# Side-chain replacements in a minibinder against a Fusobacterium M42 metallopeptidase

The target was an M42 family metallopeptidase from Fusobacterium, possibly a single domain of the protein.

Target sequence: MDSIDLIKKLSDVEGISGFEDNVLEVIKDEMKNFYNIEKDSMNNLYINNILPEERKKPVIMLEAHSDEVGFMIQSIEGNGLLKFIPIGGWSSQQVQAHKVKIQNSEGKYINGIISSVPPHFLKNDGKTEIKDMFIDIGAFSYEEVKEIYKIEIGAPVIPNVVCEYNEISKLFLGKAFDDRIGCAIITEVMKDIKNENLNVDVVGVISSQEEVGLRGAIVSSQKALPNVAIVLEGPPADDTFRNKYTSQGGIGKGVQIRHIDPTMIANPRLVKFIKDIAKKYNIKYQETVRESGGTNAGKIHLENLGIPTIVLGVPVRYAHSHHNFVSLNDYQETVKLVKALIKELNENIIKNF

The site included a highly charged stretch running from Pro52 to Pro58. Gln222, Leu225 and Asn227, the loop from Glu303 to Gly306, and the helical residues Glu347, Ile350 and Lys351 completed it. The binder, a helical protein of 87 residues, faced this surface with its second and third helices.

Starting binder: SYKKIKRELKVAFRKAKKASKSYDNPRNLSYELRKIAYLFMRANRVLDESKGASKKDKKDLKKYAKEFRKLRKEYKKLRKEKKKALR

The two are predicted to dock like this:
């Protein structure tokens, strides 16, 4: 599968936190003829995992999360409207009037929309919280929802968005590039390095439930126990509301290298190494110093009294909303940088981080 | 050089077993387990590359691997108990 088709497929596939199975099947299908694949009960996926006691080379972990932000059905009203809660971080100001789909008890998806109030009836400040919204599937009763549509309490709800690629701009418009873009990078890199003569071994890890508190990575980092970790992310872009001098992430500026977020200060020696390699390979990059937002790196880097860890990102416009933009060119620069890092790393370099 | 690595393994396992008895600080056990994992990497490399590696040496390393897995299980217990106590 080429890069464009892979990104579109990973964007489109449904998988909120705890329900990532279909995302993992896409990745398994791409990897099964290349590597041994393992899955744990936390729904983490391991590509080429080597037990610590069996290793002959230092191990680099490439990590991304499989889950997307979404919603879950909390209750069903007598009139057929559905109450829901957010899964992951949502702005309540951005969810009204958007199409969703709900997975029913038979595994089928039912189309719906998040409620809104027409402006003709807004007499107050017009502010609405998620607790005051409904999902409407066009049902007229509780019984119709339960018996005809077969929707149950606890049903996962996904943004109803199909990814499009624009050949002129080289941008994707779709959902869940946080962190399906990271999943795509791992898939492509692991294929590309399969027959390379390397001084390291590489394990791909697709962690679950990042959006609900970094839960999968607690388990996956402990099992993988790498010598160095590279967390691959779709971080939020701010280039539509910050000027070019203050922006922390923008489309078309290359790989985002993260110095800090609230959960991790990146190892300065590792950051320097990465920037040196990017310059050596003529790879375009941008840098960020973040005041908010953590990643699985926050859990991974604390494992085992510290694992040198970096977050590399492909900036995503409108992250944590129904519709996102991401750049094919920024994706390609990130694939190139990860491959260059893997090629250049060895035991002596890793020891000095 | 396998003989040297084996001596380092013996020391690291002794320290790890002592750390596993220290209920208050699972970080000490985690540190020793990281050292042991690194020593396995060196030992596996040497035994794989050496034509002088004995079947006895490989069997001994497998015994250390079994003990390593036991200590990692104990680490998971200590980490879980510390997390529960911080509630």
């Amino acid at each position: 599968m080429d890069s464009i088709d892979l990104i579109k497929k990973l964007s489109d596939v449904e998988g909120i936190s705890g329900f990532e199975d279909n995302v993992l099947e896409v990745i398994k299908d791409e990897m099964k003829n290349f590597y041994n694949i393992e899955k744990d009960s936390m729904n983490n996926l391991y590509i080429n995992n080597i037990l610590p006691e069996e290793r002959k080379k230092p191990v680099i972990m490439l990590e991304a999360h499989s889950d997307e932000v979404g919603f879950m059905i909390q209750s069903i009203e007598g009139n057929g409207l559905l109450k829901f809660i957010p899964i992951g971080g949502w702005s309540s100001q951005q969810v009204q009037a958007h199409k969703v789909k709900i997975q029913n008890s038979e595994g089928k998806y039912i189309n719906g929309i998040i409620s809104s109030v027409p402006p003709h009836f807004l007499k107050n400040d017009g502010k609405t919280e998620i607790k005051d919204m409904f999902i409407d599937i066009g049902a007229f009763s509780y019984e119709e929802v339960k018996e005809i549509y077969k929707i149950e309490i606890g049903a996962p709800v996904i943004p109803n968005v199909v990814c499009e690629y624009n050949e002129i701009s080289k941008l994707f418009l779709g959902k869940a590039f946080d962190d399906r873009i990271g999943c795509a990078i791992i898939t492509e890199v692991m294929k590309d390095i399969k027959n390379e003569n390397l001084n390291v071994d590489v394990v791909g890890v697709i962690s679950s439930q990042e959006e609900v508190g970094l839960r999968g990575a607690i388990v996956s980092s402990q099992k993988a126990l790498p010598n160095v970790a590279i967390v691959l992310e779709g971080p939020p872009a701010d280039d539509t509301f910050r000027n070019k001098y203050t922006s922390q992430g923008g489309i078309g500026k290359g790989v985002q290298i993260r110095h800090i977020d609230p959960t991790m200060i990146a190892n300065p020696r590792l950051v320097k190494f990465i920037k040196d390699i990017a310059k050596k390979y003529n790879i375009k990059y941008q840098e960020t110093v973040r005041e908010s937002g953590g990643t699985n790196a926050g859990k991974i880097h604390l494992e085992n009294l510290g694992i040198p860890t970096i977050v590399l990102g492909v900036p995503v416009r409108y992250a944590h909303s129904h519709h996102n933009f991401v750049s094919l060119n920024d994706y390609q620069e990130t694939v190139k940088l990860v491959k260059a890092l893997i090629k250049e790393l060895n035991e002596n370099i890793i020891k000095n981080f | 050089s396998y003989k040297k690595i084996k001596r380092e393994l013996k020391v690291a396992f002794r320290k790890a077993k002592k750390a596993s008895k220290s209920y208050d600080n699972p970080r000490n056990l985690s540190y020793e387990l990281r050292k042991i994992a690194y020593l396995f990497m060196r030992a596996n490399r040497v035994l794989d590359e050496s034509k002088g590696a004995s079947k006895k040496d490989k069997k001994d390393l497998k015994k250390y691997a079994k003990e390593f897995r036991k200590l990692r299980k104990e680490y998971k217990k200590l980490r879980k108990e510390k997390k529960k106590a911080l509630r």

All structures and effects described here were computed, not measured, with a prediction model scoring each interface. Each variant was made from the baseline, the best design up to that point, and compared with it.

## Proline in place of Ala37

Proline in place of the binder's Ala37 reduced predicted binding. The alanine, in helix 2, only grazed the target's Pro52, yet the variant could not be placed reliably on the target. Proline lacks the amide hydrogen needed within a helix, so it may have distorted the helix that carried many of the contacts.

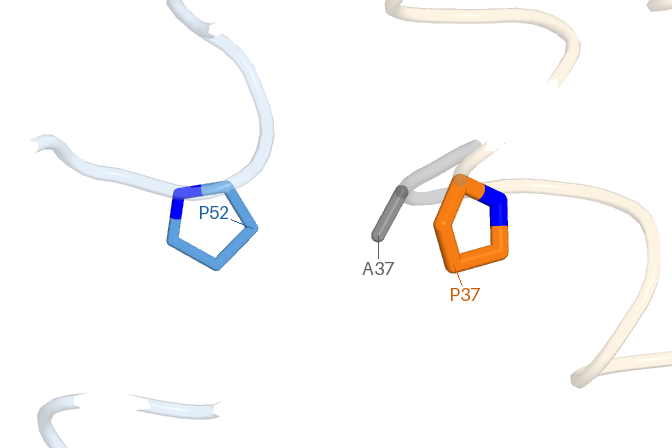
Proline in place of Ala37 near the target's Pro52, with the old side chain gray, the new one orange and target residues blue. Each close-up shows one of several predicted models, with close polar atoms joined by dashes; the text counts only contacts that most of the models share.

## Tryptophan in place of Asn44

With tryptophan in place of Asn44 in helix 2, the binder was less likely to bind, by the model. The asparagine had hydrogen-bonded to the target backbone at Glu53 and Arg55 and rested against Glu54. The variant had no dependable pose. A small amide can both donate and accept hydrogen bonds close to a backbone, a fit that the bulky indole probably could not reproduce.

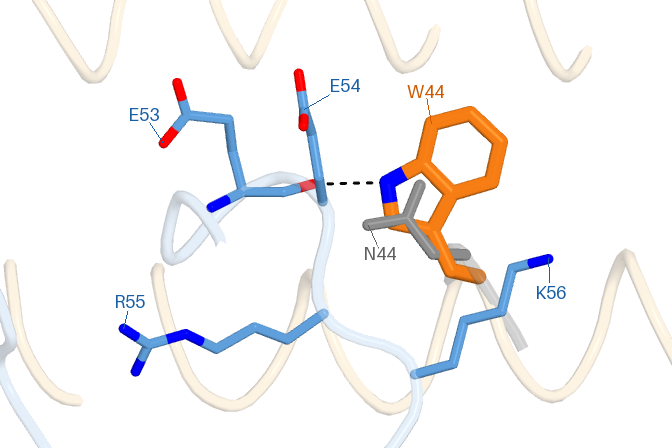
Tryptophan in place of Asn44, with the target's Glu53, Glu54, Arg55 and Lys56.

## Serine in place of Arg72

Serine in place of the binder's Arg72 was expected to hurt. From helix 3, the arginine had donated a hydrogen bond to the backbone of the target's Gln222. Serine was presumably too short to span that gap, and the modelled complex became uncertain.

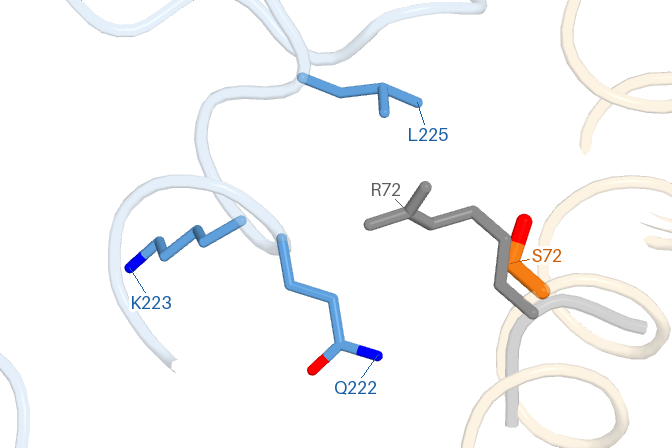
Serine in place of Arg72, with the target's Gln222, Lys223 and Leu225.

## Leucine in place of Tyr38

The variant with leucine in place of Tyr38 was inferior by the score. This helix 2 tyrosine had lain against the target's Glu347 and hydrogen-bonded to both Glu347 and Lys351. Leucine offered neither a broad ring nor a polar group, and either loss might explain why no trustworthy arrangement emerged.

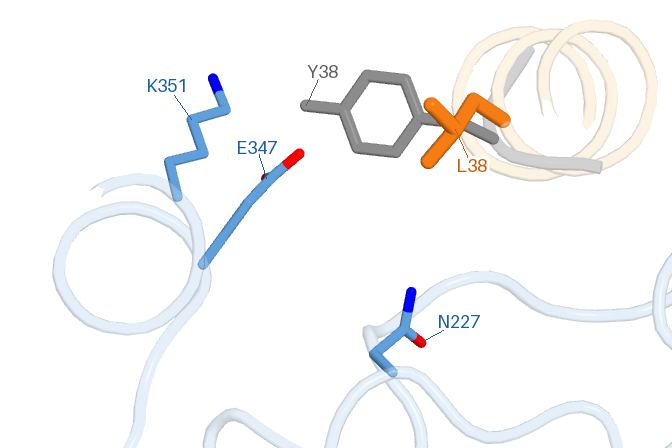
Leucine in place of Tyr38, with the target's Asn227, Glu347 and Lys351.

## Tyrosine in place of Asp48

Predicted binding was reduced by tyrosine in place of the binder's Asp48. The aspartate had pressed against the target's Lys56 and formed a salt bridge with it. A neutral ring could not supply that countercharge, a plausible reason why the model failed to settle on a pose.

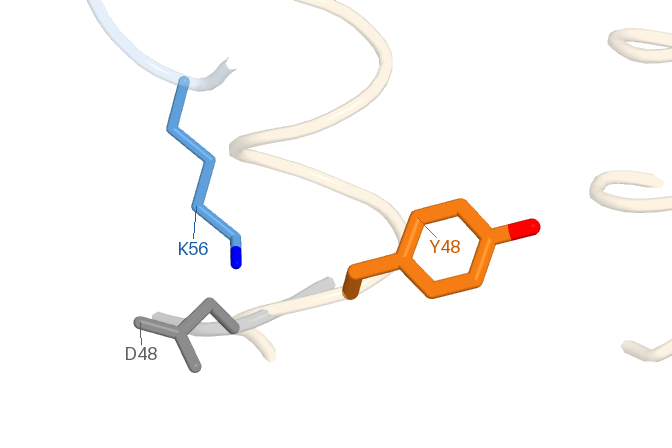
Tyrosine in place of Asp48, with the target's Lys56.

## Glutamine in place of Lys76

Glutamine in place of the binder's Lys76 greatly improved predicted binding. The lysine, in helix 3, had scarcely reached the target's Gln222, whereas the glutamine packed against it. Elsewhere, the binder's Ser30 lost its hydrogen bond to the target's Asn304. A neutral amide may have sat more comfortably here than another positive charge on an already basic helix. This variant became the baseline.

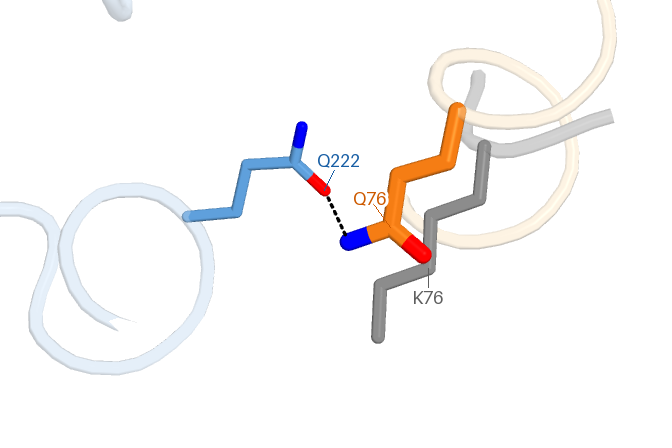
Glutamine in place of Lys76, with the target's Gln222.

## Tyrosine in place of Met41

Tyrosine in place of Met41 made the binder far less likely to bind, by the model. The methionine had extended from helix 2 along the target's Arg55, Lys56, Lys57 and Pro58. Lysine and arginine have hydrocarbon stems against which an aliphatic side chain can nestle. A wide, rigid ring probably fitted this loop poorly, and the variant's placement was unreliable.

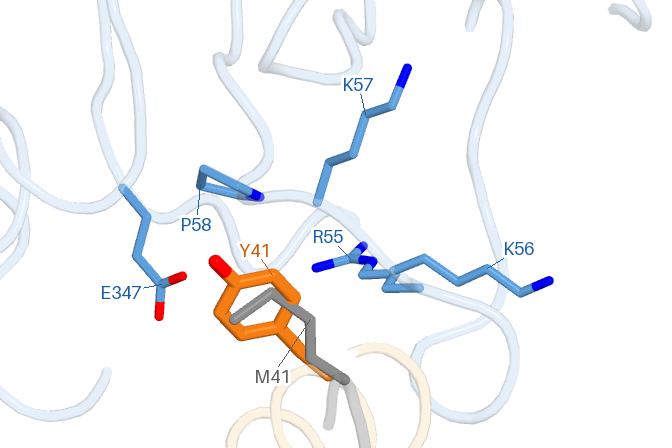
Tyrosine in place of Met41, with the target's Arg55 to Pro58 and Glu347.

## Histidine in place of Arg69

Histidine in place of the binder's Arg69 was inferior by the score. It still lay against the target's Glu53, but a hydrogen bond replaced the salt bridge. The binder's Tyr38 also lost its hydrogen bond and packing with the target's Lys351. Histidine is shorter than arginine and mostly neutral, which suggested that Glu53 was better served by a full positive charge.

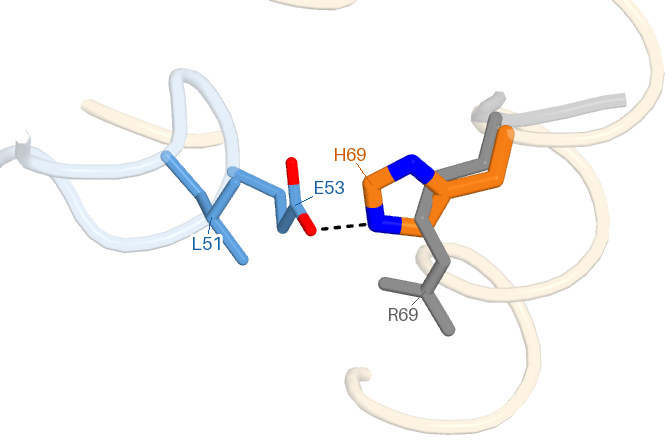
Histidine in place of Arg69, with the target's Leu51 and Glu53.

## Asparagine in place of Arg79

Asparagine in place of Arg79, farther along the binder's helix 3, was expected to hurt. The salt bridge to the target's Glu303 disappeared, leaving only a glancing contact with the target's Gln222. The short, neutral amide apparently lacked the reach and charge that this position needed.

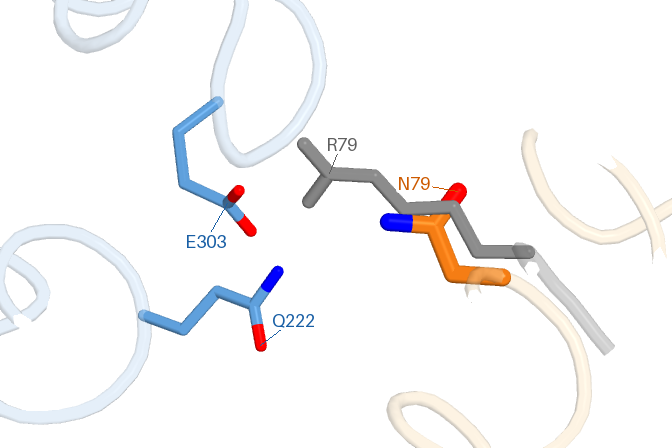
Asparagine in place of Arg79, with the target's Gln222 and Glu303.

## Replacements at Phe40, Met41, Ala65 and Tyr75

This binder carried tryptophan in place of Phe40, threonine in place of Met41, leucine in place of Ala65 and lysine in place of Tyr75. Predicted binding was sharply reduced, and no credible pose remained. Phe40 and Ala65 had both rested on the target's Glu53, Met41 had lined the target's basic loop, and Tyr75 had just brushed its Glu303. Crowding around Glu53 or poorer coverage of the loop could have contributed, but no single replacement could be blamed.

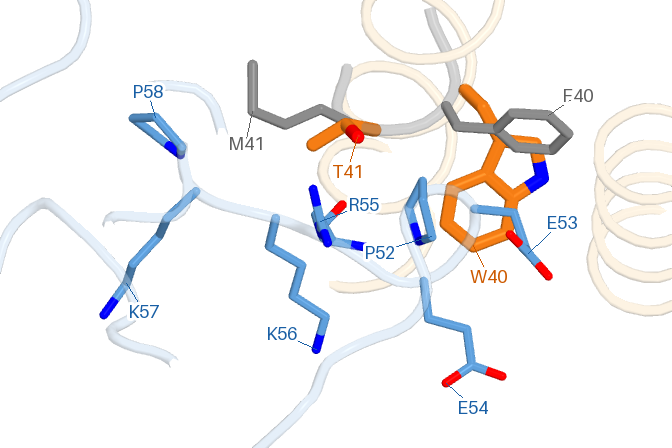
Threonine in place of Met41 and tryptophan in place of Phe40, laid onto the earlier design's pose, with the target's Pro52 to Pro58.

## Glutamine in place of Tyr75

Glutamine in place of the binder's Tyr75 proved far superior by the score. The tyrosine's faint contact with the target's Glu303 gave way to no lasting contact at all. Elsewhere, the binder's Arg34 gained packing on the target's Leu305, while its Arg72 drew away from the target's Pro52. These small shifts did not explain so large an effect. The variant was adopted as the baseline.

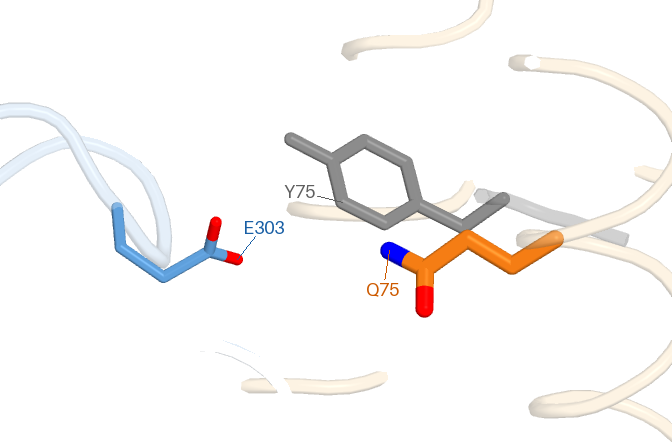
Glutamine in place of Tyr75, with the target's Glu303.

## Replacements at Tyr31, Tyr38, Met41 and Ala65

The binder next received alanine in place of Tyr31, tryptophan in place of Tyr38, isoleucine in place of Met41 and lysine in place of Ala65. Together they improved predicted binding.

In the baseline, Tyr38 had only hydrogen-bonded to the target's Glu347; the broader tryptophan spread across the target's Pro58, Asn227, Glu347, Ile350 and Lys351. Lys65 kept alanine's contact with the target's Glu53 and added packing and a salt bridge with its Glu54. Ile41 still lined the target's Arg55 to Lys57 but missed Pro58, and Ala31 gave up most of tyrosine's contact with the target's Leu305. The binder's Arg34 exchanged packing on Leu305 for a hydrogen bond to the backbone of the target's Gly306.

The larger ring and the new charge pair were plausible contributors, though neither was tested alone. All four replacements entered the baseline.

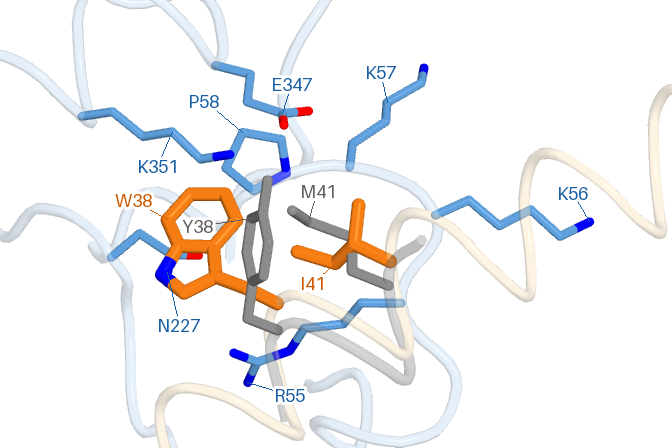
Isoleucine in place of Met41 and tryptophan in place of Tyr38, with the target's Arg55 to Pro58, Asn227, Glu347 and Lys351.

## Arginine in place of Lys84

Arginine in place of the binder's Lys84 left predicted binding essentially unchanged. Neither residue, near the end of helix 3, held a persistent contact with the target, and the charge was conserved. The binder's Arg34 switched back from the target's Gly306 backbone to its Leu305, with no evident cost. The baseline kept lysine.

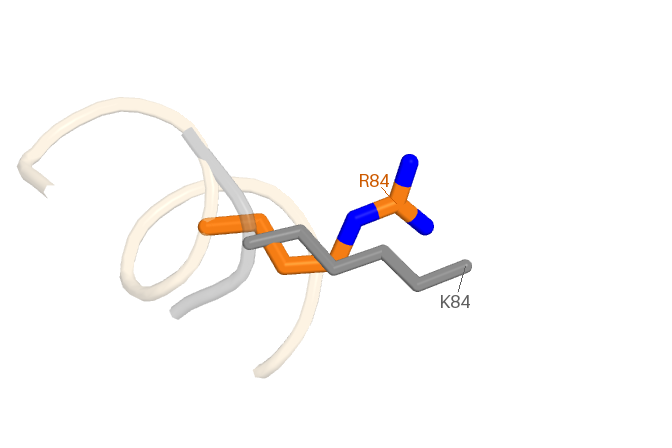
Arginine in place of Lys84, with no target residue near enough to be drawn.

## Replacements at Trp38, Ile41, Lys65 and Lys83

This binder had tyrosine in place of Trp38, methionine in place of Ile41, alanine in place of Lys65 and glutamate in place of Lys83. By the model, it was less likely to bind.

Met41 regained the target's Pro58, but Tyr38 only skimmed the target's Glu347, and Ala65 lost the salt bridge to its Glu54. The binder's Arg34 also lost its bond to the target's Gly306 backbone. Position 83 stayed clear of the target with either residue. The result supported the three reversed replacements as a group, although the charge reversal at 83 could also have mattered.

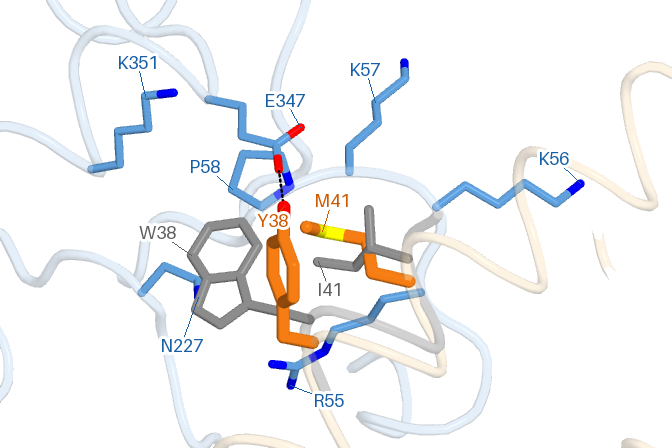
Methionine in place of Ile41 and tyrosine in place of Trp38, with the target's Arg55 to Pro58, Asn227, Glu347 and Lys351.

## Isoleucine in place of Leu33

Isoleucine in place of the binder's Leu33 was expected to hurt. Leucine had made no stable target contact, and isoleucine only brushed the target's Leu225 and Asn304. The binder's neighbouring Arg34 lost its hydrogen bond to the Asn304 backbone. Branching close to the main chain may have disturbed this part of helix 2.

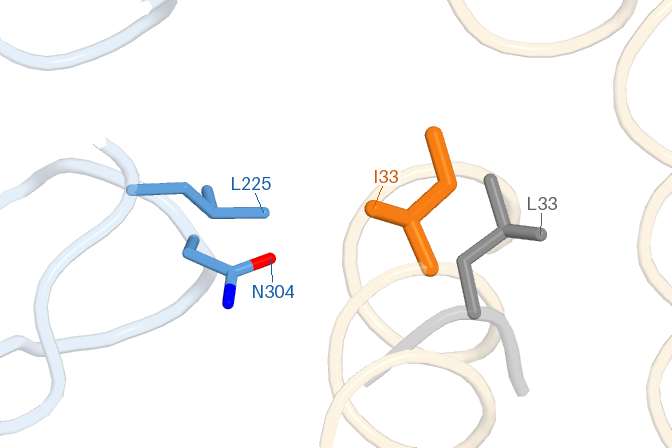
Isoleucine in place of Leu33, with the target's Leu225 and Asn304.

## The resulting design

The best design carried Ala31, Trp38, Ile41, Lys65, Gln75 and Gln76. It was far superior to the starting binder by the score, and its interface was modelled with confidence.

Final binder: SYKKIKRELKVAFRKAKKASKSYDNPRNLSAELRKIAWLFIRANRVLDESKGASKKDKKDLKKYKKEFRKLRKEQQKLRKEKKKALR

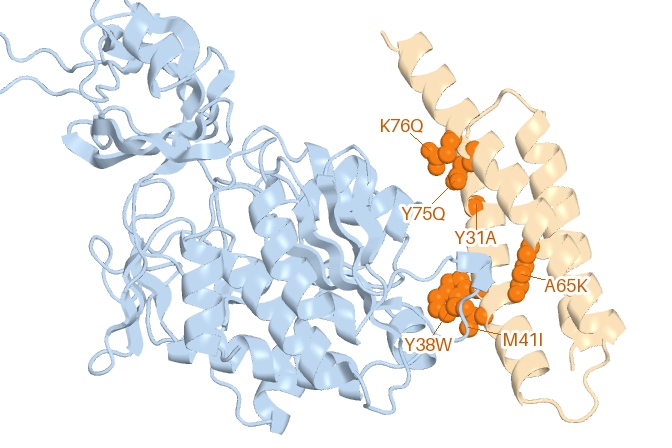
The final complex, with the target pale blue, the binder pale orange and the side chains that differ from the start as orange spheres.

## What the target asked of a binder

On the binder's helix 2, the predictions favored a small amide at 44 for the target backbone at Glu53 and Arg55, and an acid at 48 for Lys56. They also favored an aliphatic side chain at 41 along the target's basic loop and a large aromatic at 38, with tryptophan part of the best combination. The binder's Arg34 and Arg45 bonded to the target backbone, and Phe40 and Phe68 covered the target's Glu53, although none of these was varied alone.

On helix 3, the predictions favored arginines at 69, 72 and 79, reaching the target's Glu53, Gln222 backbone and Glu303 respectively. Lysine at 65 suited the target's Glu54, on evidence from combined replacements only. The largest predicted gains came from neutral glutamines at 75 and 76, which had little direct contact with the target.

The changes to avoid in the binder, by the model, were proline at 37, isoleucine at 33, leucine at 38, bulky rings at 41, 44 or 48, and shorter, neutral substitutes for the three helix 3 arginines.